A tyrosine, with its broad ring and polar tip, stands out from a helical face of the target, a phage integrase SAM-like domain-containing protein from the Terrabacteria group. Charged and hydrophobic side chains mingle around it, and the site extends to a stretch rich in leucine and valine near the C-terminus.

Target sequence: MARKKKSELLLVDYFEEWIETYKVGAIREITLSKYYVTLQRLIEIVPKLKLGDLDRRTYQKIINEYAKTHEKQTTQDFHHQVKGAILDAVDDGLLQMNPTRKVTIKGKEPREKKIKFLSVEELKRLVGTMECK

Starting design, a 92-residue minibinder: MSEEEEIDLIIEELRGKMEAMLREAKKSKHVKRDVYYILGEFIMLFEAVFKGYPDDKLDEKISKMSIDALKKYGFDEYVPTMKKIIEKVLNQ

Backbone model:
Amino acid sequence: MARKKKSELLLVDYFEEWIETYKVGAIREITLSKYYVTLQRLIEIVPKLKLGDLDRRTYQKIINEYAKTHEKQTTQDFHHQVKGAILDAVDDGLLQMNPTRKVTIKGKEPREKKIKFLSVEELKRLVGTMECK
Amino acid sequence: MSEEEEIDLIIEELRGKMEAMLREAKKSKHVKRDVYYILGEFIMLFEAVFKGYPDDKLDEKISKMSIDALKKYGFDEYVPTMKKIIEKVLNQ
Repeated sequence: MARKKKSELLLVDYFEEWIETYKVGAIREITLSKYYVTLQRLIEIVPKLKLGDLDRRTYQKIINEYAKTHEKQTTQDFHHQVKGAILDAVDDGLLQMNPTRKVTIKGKEPREKKIKFLSVEELKRLVGTMECK
Repeated sequence: MSEEEEIDLIIEELRGKMEAMLREAKKSKHVKRDVYYILGEFIMLFEAVFKGYPDDKLDEKISKMSIDALKKYGFDEYVPTMKKIIEKVLNQ
């Protein structure tokens, strides 16, 4: 009776509730802020995806879309945060199988491997590319 | 234009972006979520700036700008959180 129709619950709504339930008050503030950035990216990529429609193929497409604009390590961090919520969804019976298994992590190689020093022009470019949403 | 003047213009662009996002968060029915998202976006940017352009004056200007923006839009309750996050990034 406590189990809901999986086809109606959106992935993004589940992820937000999961953050509120398990992470708020339990982790450092900087880590919490990063979970909310991950939530926003998930909203941007798949705002209408129902949790019950999430399968390995669809999950791989989400990761691939994220990876178009992020480095490989950042994409792996995004994946790990989302996977944590999905594993709990499986444990709670909201999903029957883990759709995040065997995901391929893509991503841009770091430009010059690591930023050492920025010129003023590079600093301006960094700030200018920041999205306002 | 001197380097310092260019940096001041960059800080003003950053302030404008932060204020725009805070203004929208004030209208949101998900205020806490939206403010934490804003903190996360700006901290990731600040980390890149602090490491890539190390300058104590710039660090102070950016830190002050972000705190002032929170206060301007009535988000004073998040100021201690932002200060903790900034301190963590500066001490990495």

Every structure and outcome here reflects how a computational model sees the interface, and none was measured at the bench.

The binder's helix 1 lies along target V120 to C132. Helix 2 spans both that stretch and the face around target Y36, while helix 4 sits by target R28 to I30. Each variant is made from the best design so far and compared with it. Mutations always refer to the binder.

I85E, in helix 4, comes out behind in the prediction. The isoleucine rests against target I30, and with glutamate there the model cannot place the binder reliably. A charged group is probably a poor partner for that hydrophobic side chain.

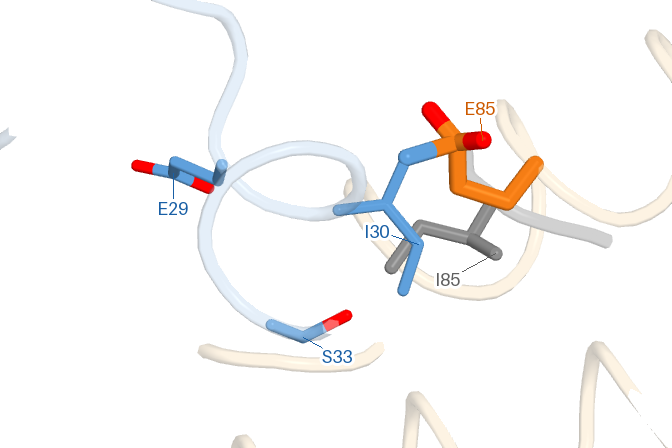
I85E beside target E29, I30 and S33, with the old side chain gray, the new one orange and target residues blue. Dashes in these pictures mark polar contacts in a single prediction; the description keeps to bonds found in a majority of the models.

K51E, near the end of helix 2, is predicted to diminish binding. The lysine has no consistent partner on the target, yet reversing its charge leaves the docking uncertain. Direct contacts do not explain this result.

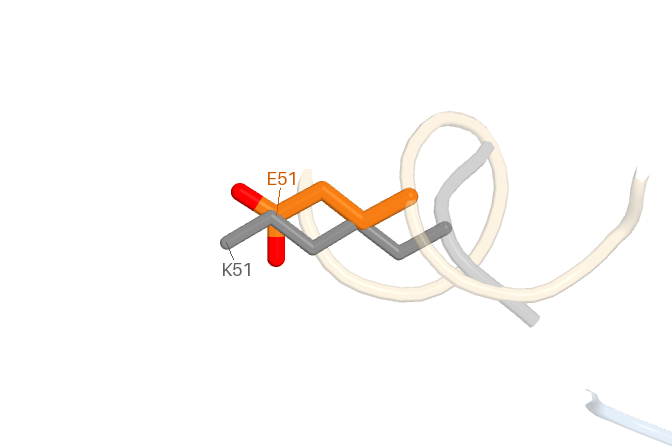
K51E, with no target residue near enough to draw.

With G40A, predicted binding is much weaker. This helix 2 glycine only grazes target S33 and V37, and the alanine variant has no dependable placement. The helix likely passes so close to the target that even a methyl group crowds it.

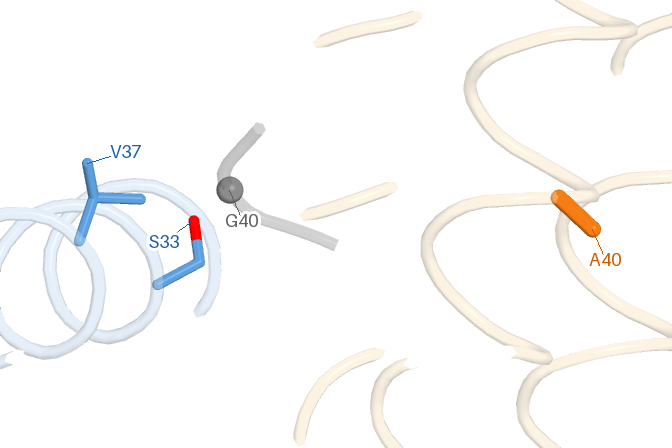
G40A laid onto the earlier design's pose, with target S33 and V37.

Y53V, in the loop after helix 2, leaves the prediction about level. The tyrosine lies against target V120 and L123, whereas valine just brushes target L118. Binder L14 picks up target M130 and the contacts of binder K17 shift, which may offset the lost packing. The tyrosine stays.

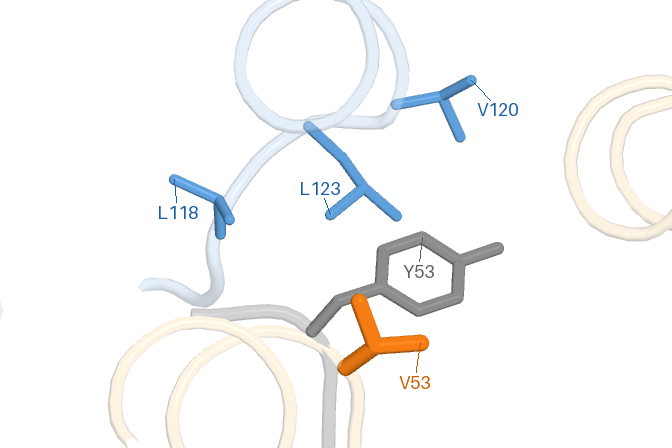
Y53V with target L118, V120 and L123.

The calculation strongly disfavors E41W. The glutamate, midway along helix 2, forms a salt bridge with target R41. Tryptophan removes the charge and adds bulk, and either could explain why the model no longer settles on a binding arrangement.

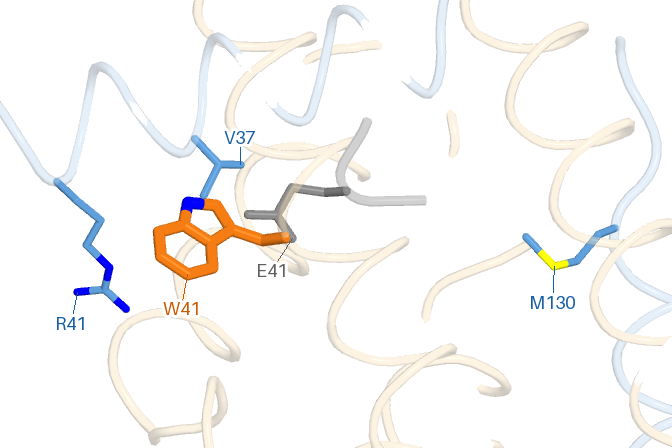
E41W with target V37, R41 and M130.

I85K makes the design less likely to bind, by the model. As with glutamate, replacing the isoleucine that meets target I30 leaves the complex poorly defined. Since both charges fare badly, the likely cost is the loss of hydrophobic packing.

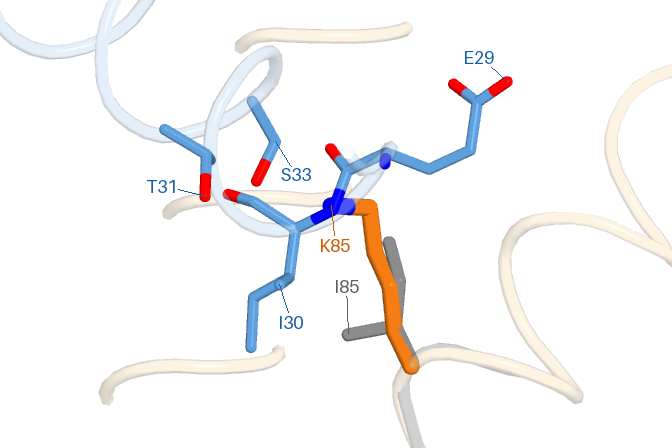
I85K laid onto the earlier design's pose, with target E29, I30, T31 and S33.

E6K, in helix 1, makes little difference to predicted binding and is not kept. Both side chains lean on target V120, presumably through their methylene groups, so the charge at the tip seems unimportant.

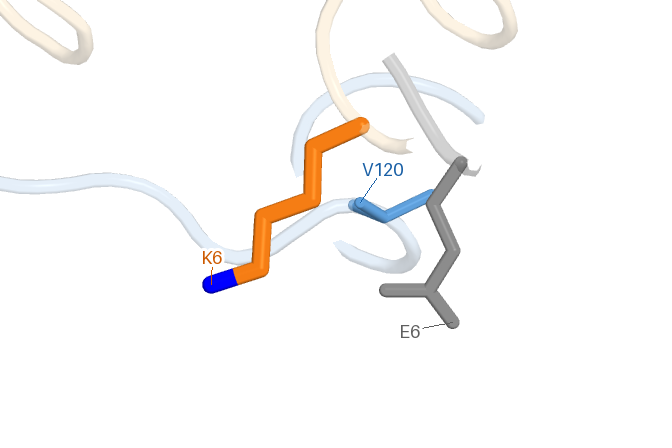
E6K and target V120, with the old binder laid onto the new pose.

L39D is disfavored by the calculation. The helix 2 leucine makes only glancing contact with target S33, but aspartate leaves the binder's position in doubt. The leucine may support the binder's own fold, a job ill suited to a short, charged residue that forms helices poorly.

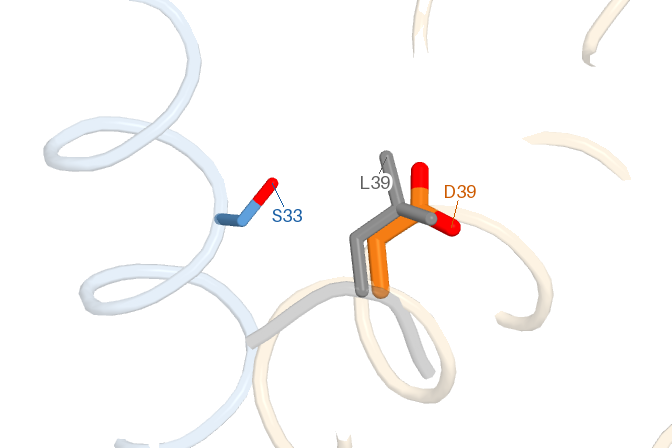
L39D next to target S33.

For R33M, also in helix 2, predicted binding is weaker. The arginine pairs with target E16 and lies along target Y36 and L39. Methionine keeps a long chain but cannot form the salt bridge, which may be why no clear docking emerges.

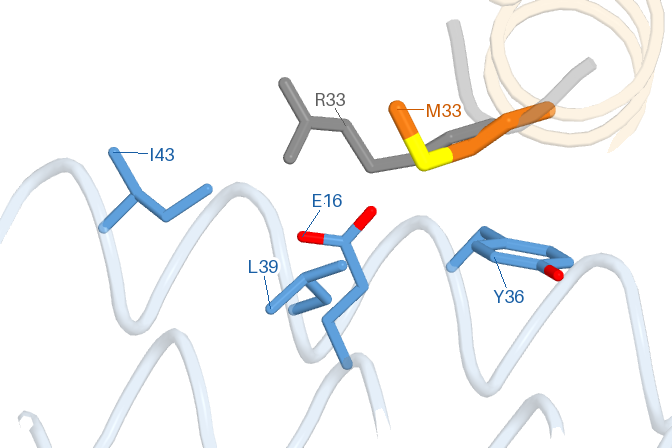
R33M with target E16, Y36, L39 and I43.

Y36M comes out far ahead in the prediction. The binder's tyrosine, in helix 2, hydrogen-bonds to target E29 and touches target E29, L32, S33 and Y36. Methionine gives up E29 and keeps the others. Its flexible, nonpolar chain probably fits this surface better than a rigid ring, and a hydrogen bond may be worth little when water can supply one instead. This variant becomes the best design so far.

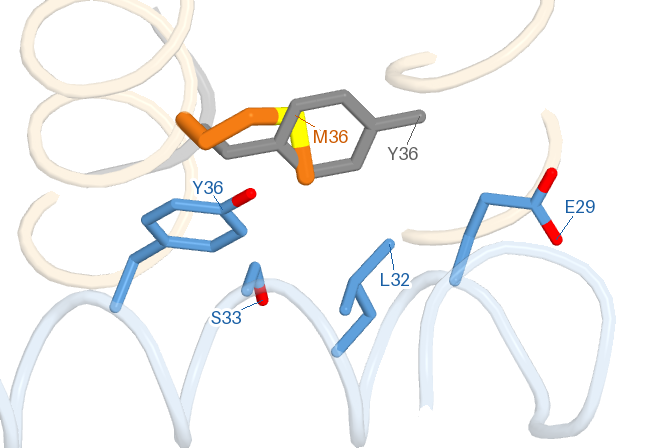
Y36M with target E29, L32, S33 and Y36.

M36S, at the same position, is predicted to diminish binding sharply. Serine still reaches target Y36 but loses target L32 and S33. Although binder Y37 gains contact with target Y36, other interactions disappear, including a salt bridge from binder K32 to target E20. Taken with the tyrosine result, this suggests that the position needs enough side chain to fill the space and enough flexibility to fit it.

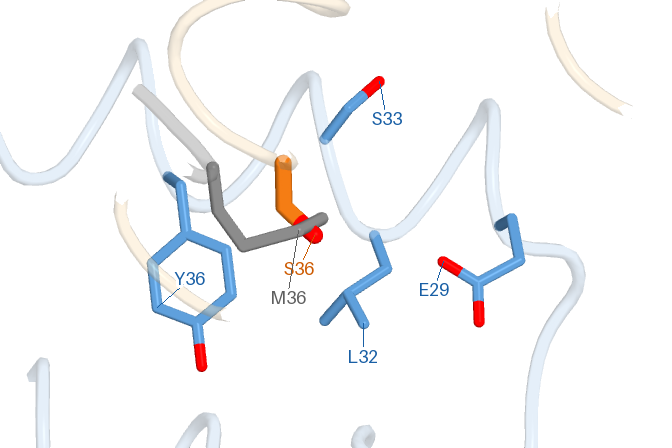
M36S with target E29, L32, S33 and Y36.

G52L, at the end of helix 2, is less likely to bind, by the model. The backbone hydrogen bond with target L118 survives, and leucine adds packing on that residue. However, binder K17 loses its hydrogen bonds to the backbone of target V127 and G128. The added bulk may nudge the whole binder, so that a local gain carries a distant cost.

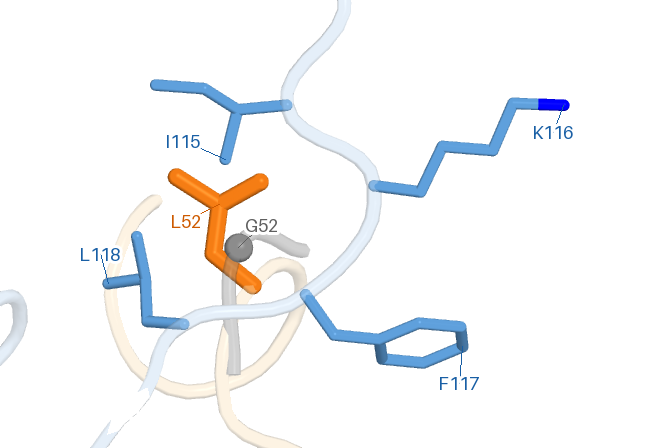
G52L with target I115, K116, F117 and L118.

K88E, in helix 4, is predicted to boost binding. The lysine touches target R28 and I30, putting its positive charge close to the arginine's. Glutamate keeps those contacts and hydrogen-bonds to the backbone of target I30. Relief of repulsion and the new bond plausibly explain the gain, though packing also shifts around target M130. E88 is carried forward with M36.

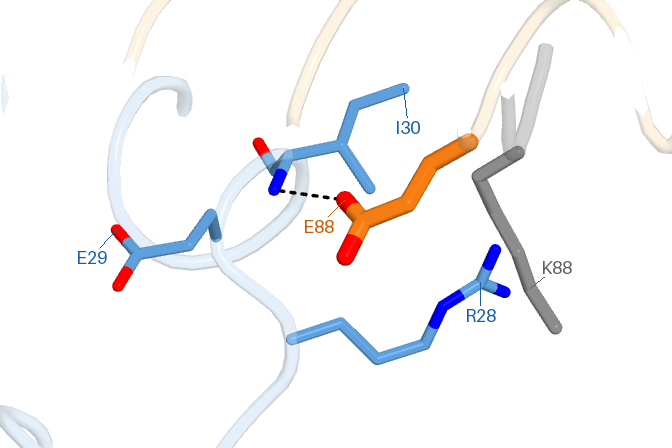
K88E with target R28, E29 and I30.

K51Q comes out about even in the prediction and is set aside. In this design the lysine skims target F117, and glutamine skims target K116. The positive charge appears dispensable, so the earlier trouble with K51E may have come from adding a negative one.

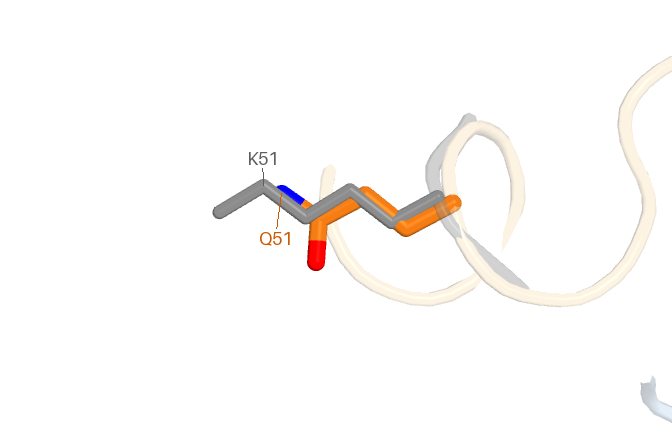
K51Q, with no target residue close enough to show.

M44W falls behind in the prediction. From helix 2, methionine contacts target K34 and V37, but tryptophan holds only K34. Target M130 also trades binder L14 and M21 for binder F42. The large, stiff ring probably cannot follow the surface as methionine does.

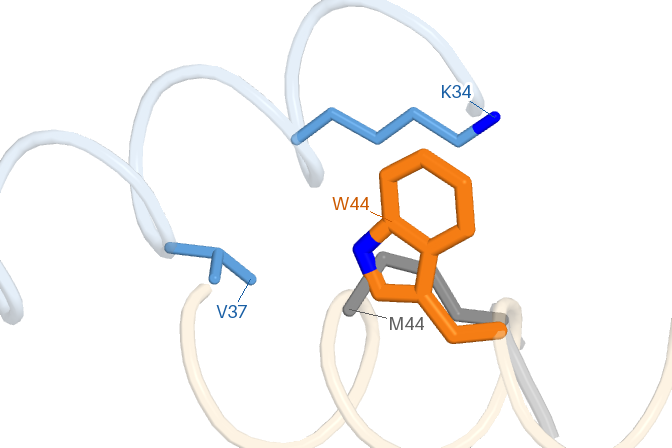
M44W with target K34 and V37.

The calculation is about indifferent to L45F, one residue along. Leucine meets target L126 and V127, and phenylalanine extends to target L123 and M130 as well, while binder Y53 loses L123. The ring may largely redistribute packing, a reminder that touching more residues need not help. Leucine is retained.

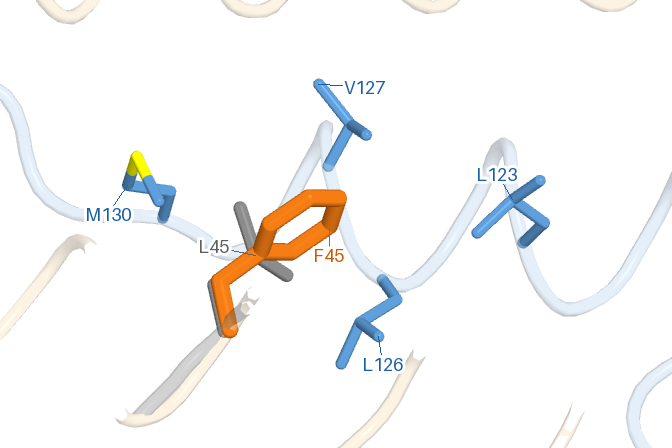
L45F with target L123, L126, V127 and M130.

E41P is far less likely to bind, by the model. The glutamate bridges to target R41, despite sitting near the like-charged target E131, and the proline variant cannot be docked with any certainty. Proline may distort helix 2, but the similar result with tryptophan points to the lost salt bridge as a shared cause.

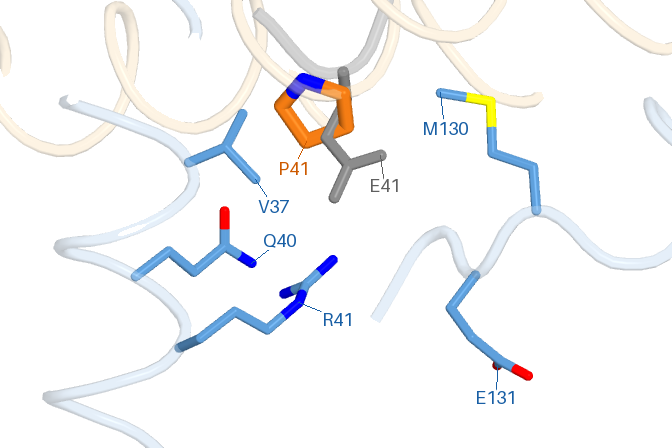
E41P with target V37, Q40, R41, M130 and E131.

With A48K, in helix 2, predicted binding is stronger, and the mutation is kept. Alanine and lysine both contact target L126, and lysine forms no new salt bridge. Its long stem may cover the leucine better. Elsewhere, binder V89 gains target I30, and binder F42 replaces binder L14 and M21 against target M130. The contacts offer no single clear cause.

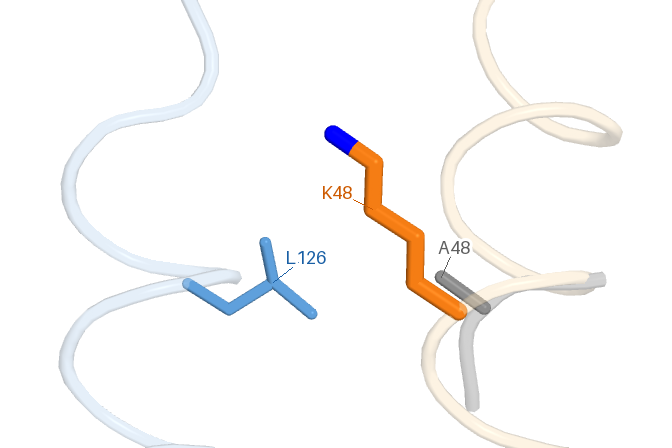
A48K against target L126.

The best design overall is Y36M+K88E+A48K, which comes out far ahead of the start in the prediction.

Final sequence: MSEEEEIDLIIEELRGKMEAMLREAKKSKHVKRDVMYILGEFIMLFEKVFKGYPDDKLDEKISKMSIDALKKYGFDEYVPTMKKIIEEVLNQ

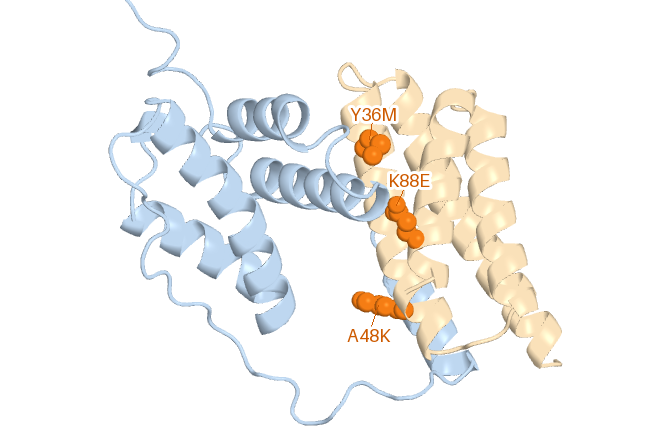
The final complex, with the target pale blue, the binder pale orange and side chains that differ from the start as orange spheres.

Against this target, the predictions favor a binder whose helix 2 fits closely, with flexible methionines at 36 and 44 against target L32 to V37, and glycines at 40 and 52. They favor matched charges, with binder R33 facing target E16 and binder E41 facing target R41. In helix 4, they prefer a hydrophobic residue at 85 against target I30 and glutamate over lysine at 88 beside target R28. Along the target's C-terminal stretch, binder I10, L14, L45 and V49 provide modelled hydrophobic packing, binder K17 bonds to the backbone, and lysine is preferred to alanine at 48.

Binder positions 6, 45 and 53 tolerate the substitutions tried, as 51 does glutamine. The predictions argue against a charge at 85, an acid at 39 or 51, giving up the salt bridges at 33 and 41, tyrosine or serine at 36, and added bulk at 40, 44 or 52.